The target is a ribbon-helix-helix domain-containing protein from Alphaproteobacteria.

Target sequence: MEKRSITISKHKTSVSLEPEYWDIIDNISIEKGLSISGVIELIDKEKNGNNLASEIRVYALNYLIKLSKKSLV

Starting minibinder sequence: SPDMARRIRKRHREMETLIRLLREQAEELWKKGPTKEIEELLKSIAKYENKAKIVKKILEDPSISDEKKRFELLKAFLGVLKIANQLAKLKAQQ

Backbone model:
């Protein structure tokens, strides 16, 4: 588990994820040209009552699936 | 949660479909021109066909949390993505 301090709408929060999830979030940050906090804020806007860490994990898995499909020709 | 478990099983089925497509495309490359790189790719595909079976058993185990099940599936998908990227590279080389 790796913990990072994330600022969302000027509010500090702490998120703990397995390092593999952070690697995926880092890749999304590069792809979208957003900070880590910017990526997490984007994910947080889609929340549906779940905690933030759970929403990030769902988003990361969905992103990997999308990449895998795109890589097939 | 029943919704989370259903979504995780759906993602596993998508992974199985992707692995089948990767094998099809790798075998097509092999038929056009066998190389050591394509042989190694086929070995990696075989490894992840087996990992998909292991992950399926994890998903069927009620003692394992949905978060851990999702994590095991994510780790398997990372390997599938690497295979897909390598396949794309080899197709560009013919």
């Amino acid at each position: 588990m790796e913990k990072r301090s994330i600022t969302i709408s000027k509010h500090k929060t702490s998120v703990s994820l397995e390092p593999e999830y952070w690697d995926i979030i880092d890749n999304i940050s590069i792809e979208k040209g957003l900070s880590i906090s910017g990526v997490i804020e984007l994910i947080d806007k889609e929340k549906n009552g779940n905690n933030l860490a759970s929403e990030i994990r769902v988003y990361a898995l969905n992103y990997l699936i999308k990449l895998s499909k795109k890589s097939l020709v | 949660s029943p919704d989370m478990a259903r979504r995780i099983r759906k993602r596993h089925r998508e992974m199985e479909t992707l692995i089948r497509l990767l094998r099809e495309q790798a075998e097509e490359l092999w038929k056009k021109g066998p190389t050591k790189e394509i042989e190694e790719l086929l070995k990696s595909i075989a490894k992840y066909e087996n990992k998909a079976k292991i992950v399926k058993k994890i998903l069927e185990d009620p003692s394992i949390s949905d978060e851990k099940k999702r994590f095991e599936l994510l780790k398997a998908f990372l390997g599938v993505l690497k295979i897909a990227n390598q396949l794309a590279k080899l197709k560009a080389q013919q």

All structures and outcomes here are computed predictions, and none has been measured in an experiment.

## Leu22 to Phe

What happens when the binder's Leu22, in helix 1, becomes Phe?

Predicted binding is weaker than for the starting design, which remains the incumbent. Leu22 rests against the target's Leu72. Phe is also hydrophobic but bulkier, and may not fit here, although the variant cannot be placed reliably enough to tell.

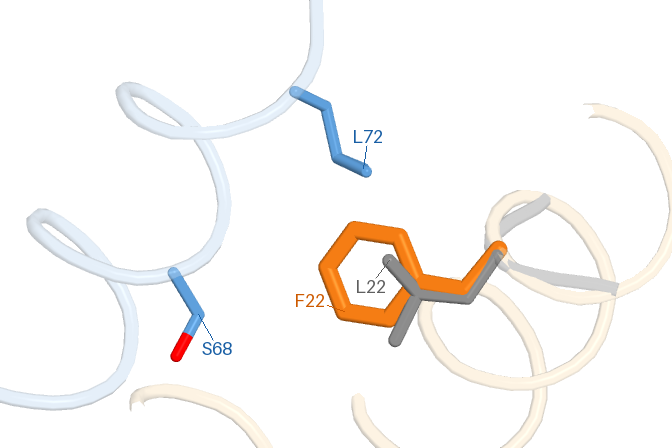
Leu22 to Phe, overlaid on the earlier pose, with the old side chain gray, the new one orange, and target Ser68 and Leu72 blue. Here and below, any dashes link polar atoms that lie close in one sampled model; only those that persist from model to model count as bonds in the text.

## Ala88 to Thr

Does changing Ala88 to Thr, in the binder's helix 3, make a difference?

The variant ranks about level with the incumbent and is not kept. Ala88 only grazes target Ser71, whereas Thr forms a hydrogen bond to that residue's backbone. Binder Arg11 meanwhile loses contact with target Leu61, which may offset the new bond.

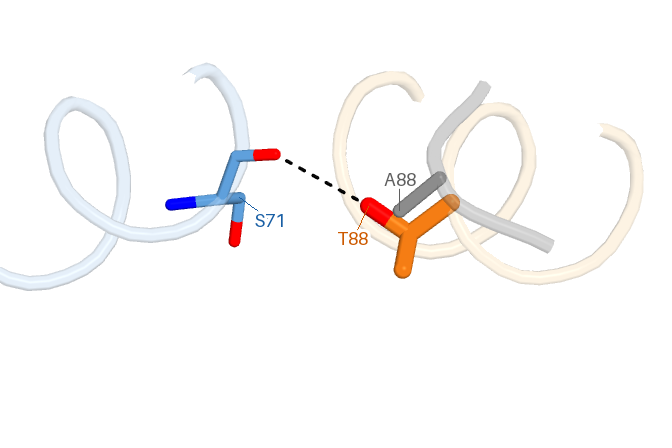
Ala88 to Thr beside target Ser71.

## Arg11 to His

How does the design fare with Arg11 to His in helix 1?

Predicted binding is essentially unchanged, and Arg stays. Arg11 lies against target Leu61 and Ile65 and hydrogen-bonds to Asn62, while the shorter His reaches only Ile65. The extra contacts of Arg seem to add little in this design.

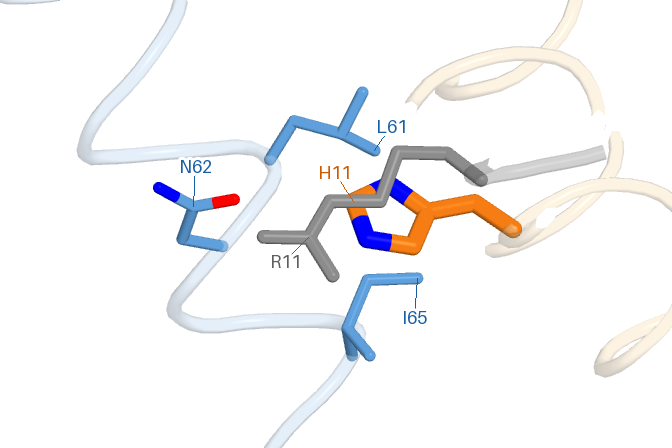
Arg11 to His with target Leu61, Asn62 and Ile65.

## Glu67 to Trp

What follows from changing Glu67 to Trp in helix 3?

This substitution is expected to reduce affinity. Glu67 forms a salt bridge with target Arg57, a pairing that the large, uncharged Trp cannot make. Losing it is a plausible cause, but the variant has no dependable modelled position to check this against.

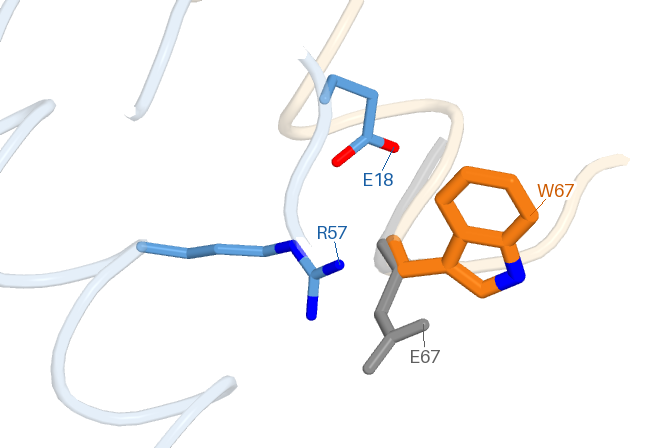
Glu67 to Trp, overlaid on the earlier pose, near target Glu18 and Arg57.

## Phe71 to Val

Where does Phe71 to Val, also in helix 3, rank?

It ranks lower than the incumbent. The Phe ring lies across target Glu18, Glu20 and Tyr21. How the variant sits is uncertain, but the short, branched Val probably cannot cover the same surface.

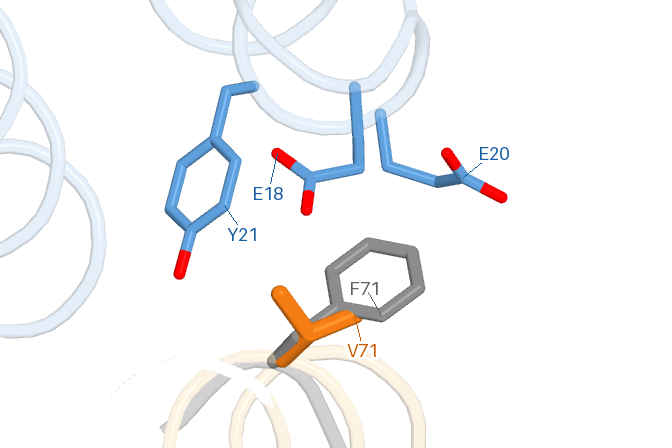
Phe71 to Val, overlaid on the earlier pose, with target Glu18, Glu20 and Tyr21.

## Leu78 to Gln

How does the interface respond to Leu78 to Gln in helix 3?

The modelled interaction gets weaker. Leu78 meets target Glu20, Ile24 and Leu64, a largely hydrophobic patch. No convincing arrangement emerges for the Gln variant, perhaps because its polar amide is costly to bury there.

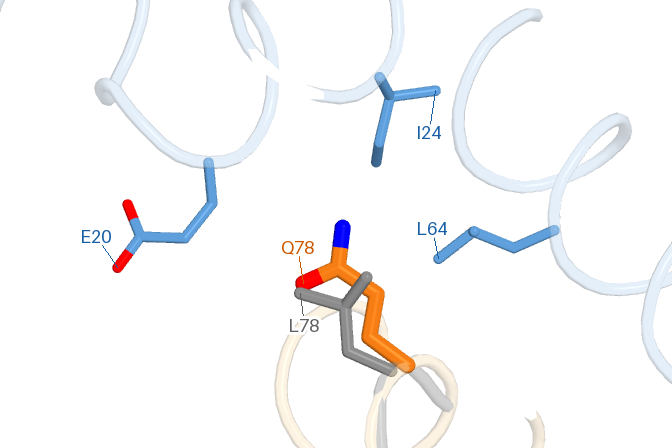
Leu78 to Gln, overlaid on the earlier pose, with target Glu20, Ile24 and Leu64.

## Phe77 to His

What does exchanging one ring for another, Phe77 to His in helix 3, do?

The variant comes out behind in the prediction. Phe77 sits against Leu61, Leu64 and Ile65 on a target helix. The more polar His is likely a poor partner for these nonpolar side chains, though its own contacts cannot be assigned with confidence.

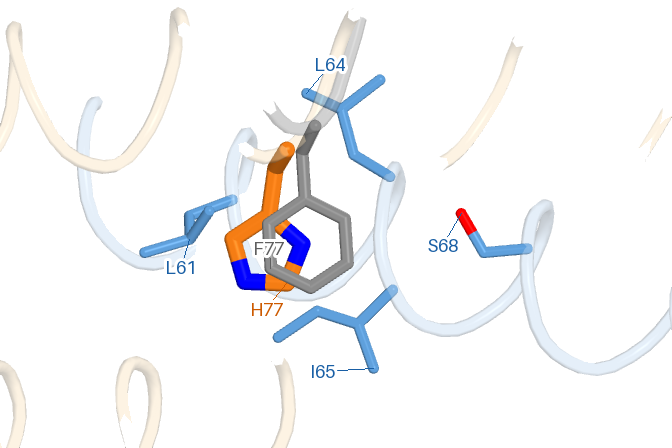
Phe77 to His with target Leu61, Leu64, Ile65 and Ser68.

## Lys75 to Glu

Does reversing a charge in helix 3, Lys75 to Glu, matter?

Yes, predicted binding is weaker. Lys75 makes only glancing contact with target Glu20, but charges act at a distance, so a Glu here may be repelled. The variant's placement is too uncertain to confirm this.

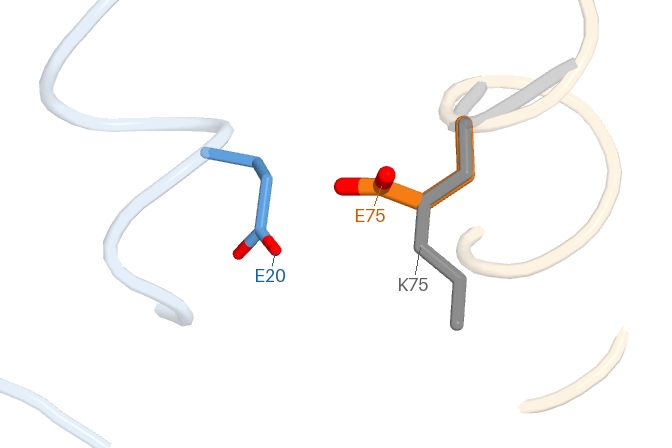
Lys75 to Glu, overlaid on the earlier pose, near target Glu20.

## Arg70 to Ala

What is the effect of Arg70 to Ala in helix 3?

Predicted binding is far stronger, and this variant becomes the incumbent. Arg70 lies against target Arg57 and Leu61, so Ala plausibly relieves both crowding and repulsion between positive charges. The backbone of Ala70 hydrogen-bonds to target Tyr21.

In helix 1, binder Asp3 gains a hydrogen bond to target Asn50, and binder Met4 settles against target Ser54 and Arg57. The gain comes even though binder Glu14 loses its salt bridge to target Lys69 and binder Leu18 leaves target Leu72.

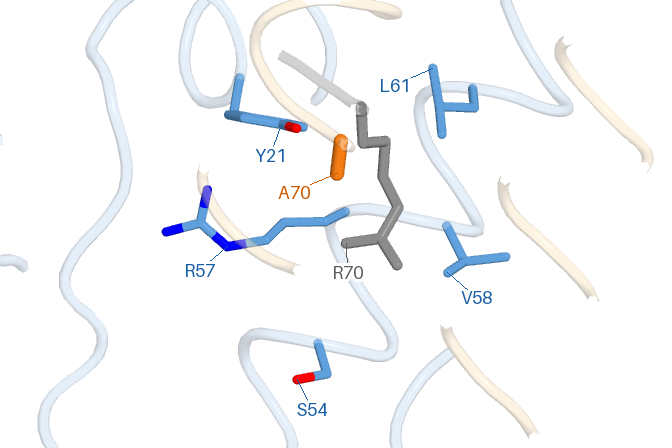
Arg70 to Ala among target Tyr21, Ser54, Arg57, Val58 and Leu61.

## Leu74 to Val

With Ala70 in place, how does Leu74 to Val in helix 3 compare?

It ranks lower. Leu74 spans target Glu20, Tyr21, Ile24, Leu61 and Leu64, of which Val retains only Tyr21 and Leu61. Contacts in helix 1 also go, including binder Asp3 with target Asn50 and binder Met4 with target Arg57. Being hydrophobic appears insufficient here without the reach of Leu.

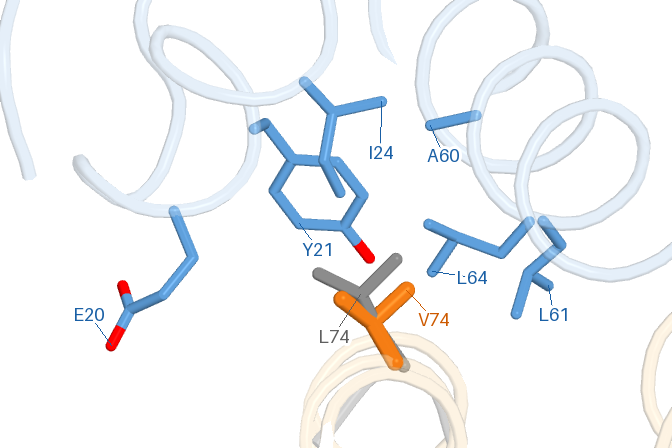
Leu74 to Val with target Glu20, Tyr21, Ile24, Ala60, Leu61 and Leu64.

## Leu22 to Phe alongside Ala70

What does Leu22 to Phe do in the design carrying Ala70?

This time it comes out ahead in the prediction and is carried forward. Phe keeps the contact with target Leu72 and extends to Ser68, although binder Asn85 loses its hydrogen bond to target Ser71. Ala70 may seat the binder in a way that accommodates the ring. A substitution's value can depend on the rest of the sequence.

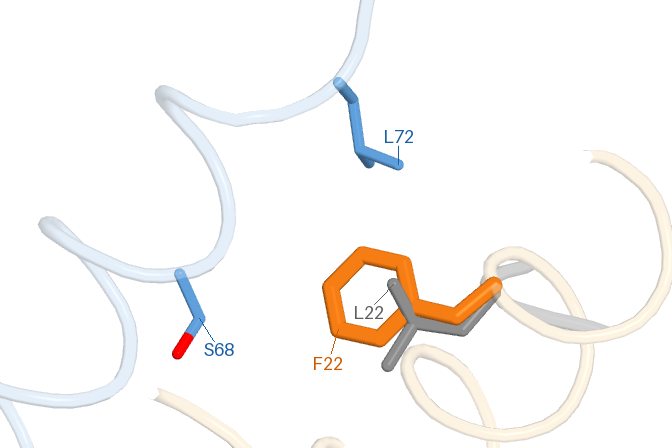
Leu22 to Phe beside target Ser68 and Leu72.

## Ala84 to Pro

How does Ala84 to Pro, within helix 3, turn out?

The modelled interaction gets weaker. Ala84 touches target Ser68, while Pro meets Ser71 instead. Binder Leu18 gains target Ile65, but binder Phe22, Leu74 and Leu78 lose target Ser68, Ala60 and Leu64, respectively. Pro lacks the backbone hydrogen-bond donor that a helix uses, so distortion could explain these scattered losses.

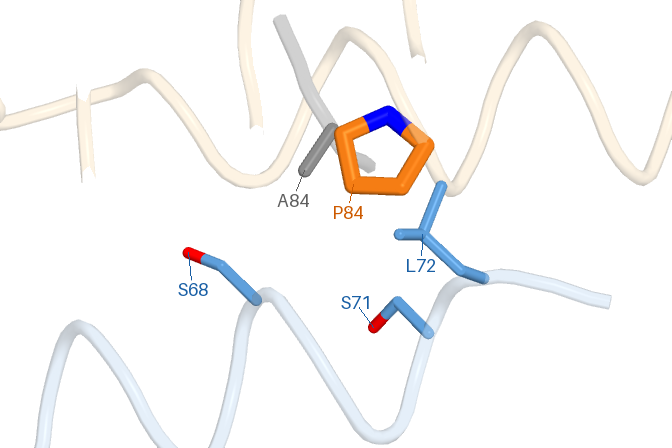
Ala84 to Pro near target Ser68, Ser71 and Leu72.

## Phe77 to Leu

What comes of changing Phe77 to Leu in helix 3?

The substitution is expected to enhance affinity, and it joins the incumbent. In this background Phe77 contacts target Leu64 and Ile65, while Leu also reaches Leu61. Binder Leu18 gains target Ile65, though some contacts disappear, including binder Phe71 with target Tyr21. Leu seems to fit this hydrophobic patch better than a rigid ring does.

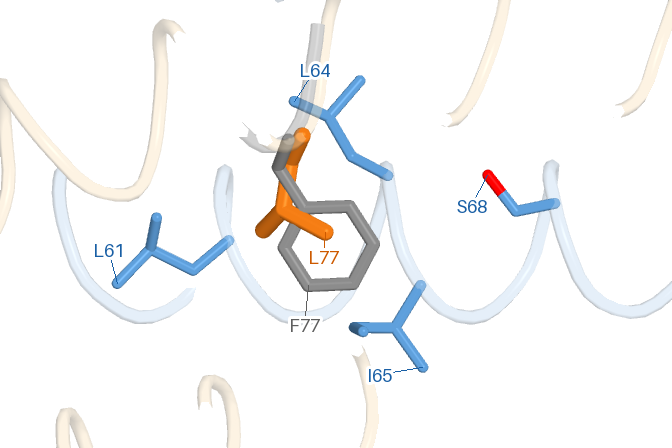
Phe77 to Leu with target Leu61, Leu64, Ile65 and Ser68.

## Ala88 to His

Does Ala88 to His in helix 3 alter the ranking?

The variant roughly ties with the incumbent, so Ala stays. Both side chains rest on target Ser71, and the larger His finds no new partner. Together with the Thr variant, this suggests a tolerant position.

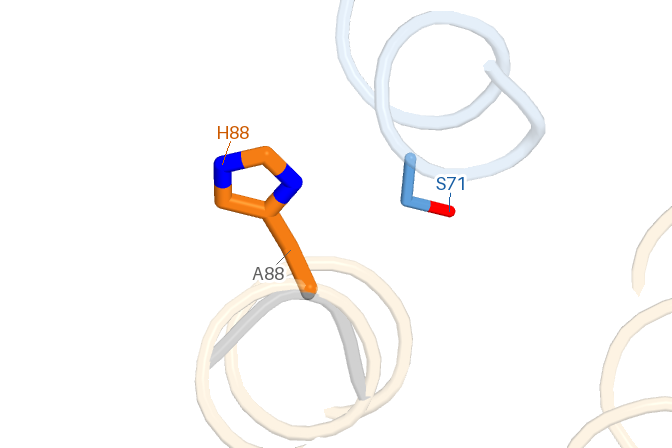
Ala88 to His beside target Ser71.

## Ala84 to Thr

How does Ala84 to Thr in helix 3 compare with the incumbent?

Predicted binding holds steady, and Ala is retained. Thr keeps the contact with target Ser68 and adds Ser71. Binder Glu14 regains its salt bridge to target Lys69, and binder Leu18 replaces Phe22 against target Ser68. Since a larger side chain is tolerated, the trouble with Pro more likely lies in the backbone.

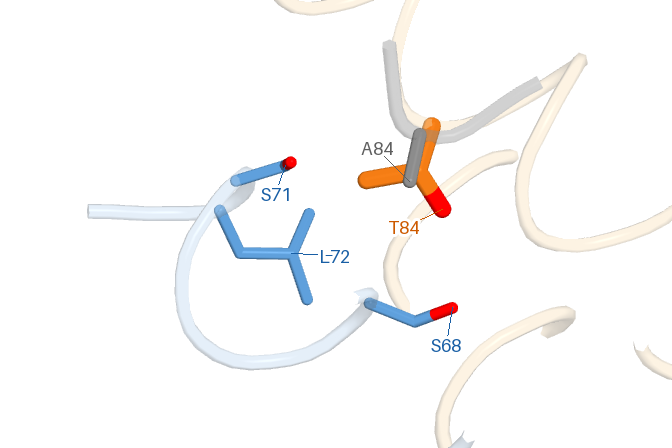
Ala84 to Thr near target Ser68, Ser71 and Leu72.

## Met15 to Asn

What happens with Met15 to Asn in helix 1?

The modelled interaction is about as strong as before, and the incumbent stands. Met15 only brushes target Ile65, and Asn has no consistent target partner. Nearby contacts shift, with binder Arg11 regaining target Ile65, but position 15 itself appears to contribute little.

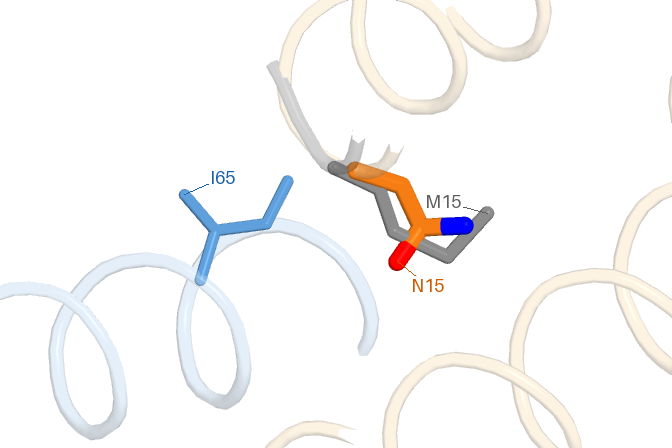
Met15 to Asn near target Ile65.

## Leu87 to Phe

Is affinity expected to change with Leu87 to Phe in helix 3?

No appreciable change is predicted, and Leu remains. Either side chain merely skims target Ser71, so the ring probably has little to grip. The backbone of binder Ala84 gains a hydrogen bond to that serine, while binder Ala88 loses contact with it and binder Phe22 leaves target Ser68.

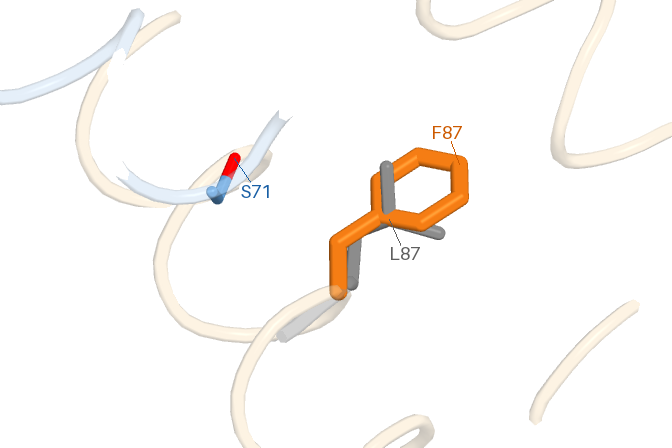
Leu87 to Phe near target Ser71.

## Leu77 to Glu

Where does Leu77 to Glu in helix 3 rank?

It ranks far lower and is not kept. Leu77 nestles against target Leu61, Leu64 and Ile65, whereas Glu leaves them and hydrogen-bonds to target Tyr21. The whole binder shifts, making new contacts along helix 1 while its Met4 loses target Ser54 and Arg57. The cost of burying a charge on a hydrophobic patch is the likely cause.

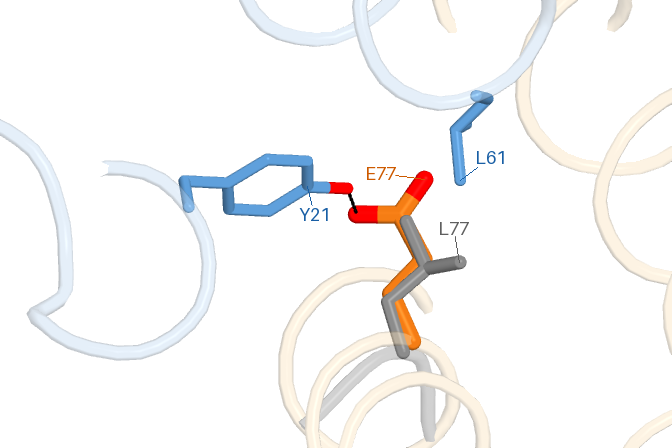
Leu77 to Glu, with the old binder overlaid on the new pose, near target Tyr21 and Leu61.

## The resulting design

The best design overall combines Arg70 to Ala, Leu22 to Phe and Phe77 to Leu. Its predicted binding is far stronger than that of the start, and its interface is modelled with confidence.

Final sequence: SPDMARRIRKRHREMETLIRLFREQAEELWKKGPTKEIEELLKSIAKYENKAKIVKKILEDPSISDEKKAFELLKALLGVLKIANQLAKLKAQQ

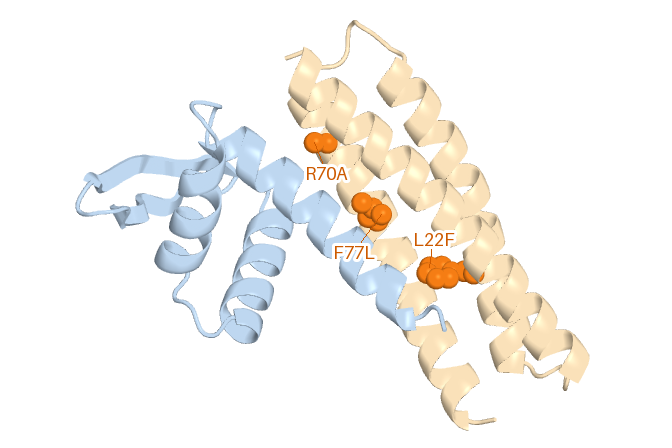
The whole final complex, with the target pale blue, the binder pale orange, and side chains that differ from the start as orange spheres.

## What the target wants

The predictions favor a hydrophobic face on the binder's helix 3, with Leu74, Leu77 and Leu78 together covering target Tyr21, Ile24, Leu61, Leu64 and Ile65. Beside them, they favor a broad side chain such as Phe at binder position 71, Glu over Trp at 67 near target Arg57, and above all the small, uncharged Ala in place of Arg at 70. Helix 1 extends the interface, with binder Phe22 preferred against target Ser68 and Leu72 once Ala70 is present.

The predictions disfavor polar or charged residues at binder positions 77 and 78, shortening 71 or 74 to Val, a negative charge at 75 near target Glu20, and Pro at 84. Binder positions 11, 15, 87 and 88 tolerate the substitutions tried, as 84 does Thr, but offer no predicted gain from them.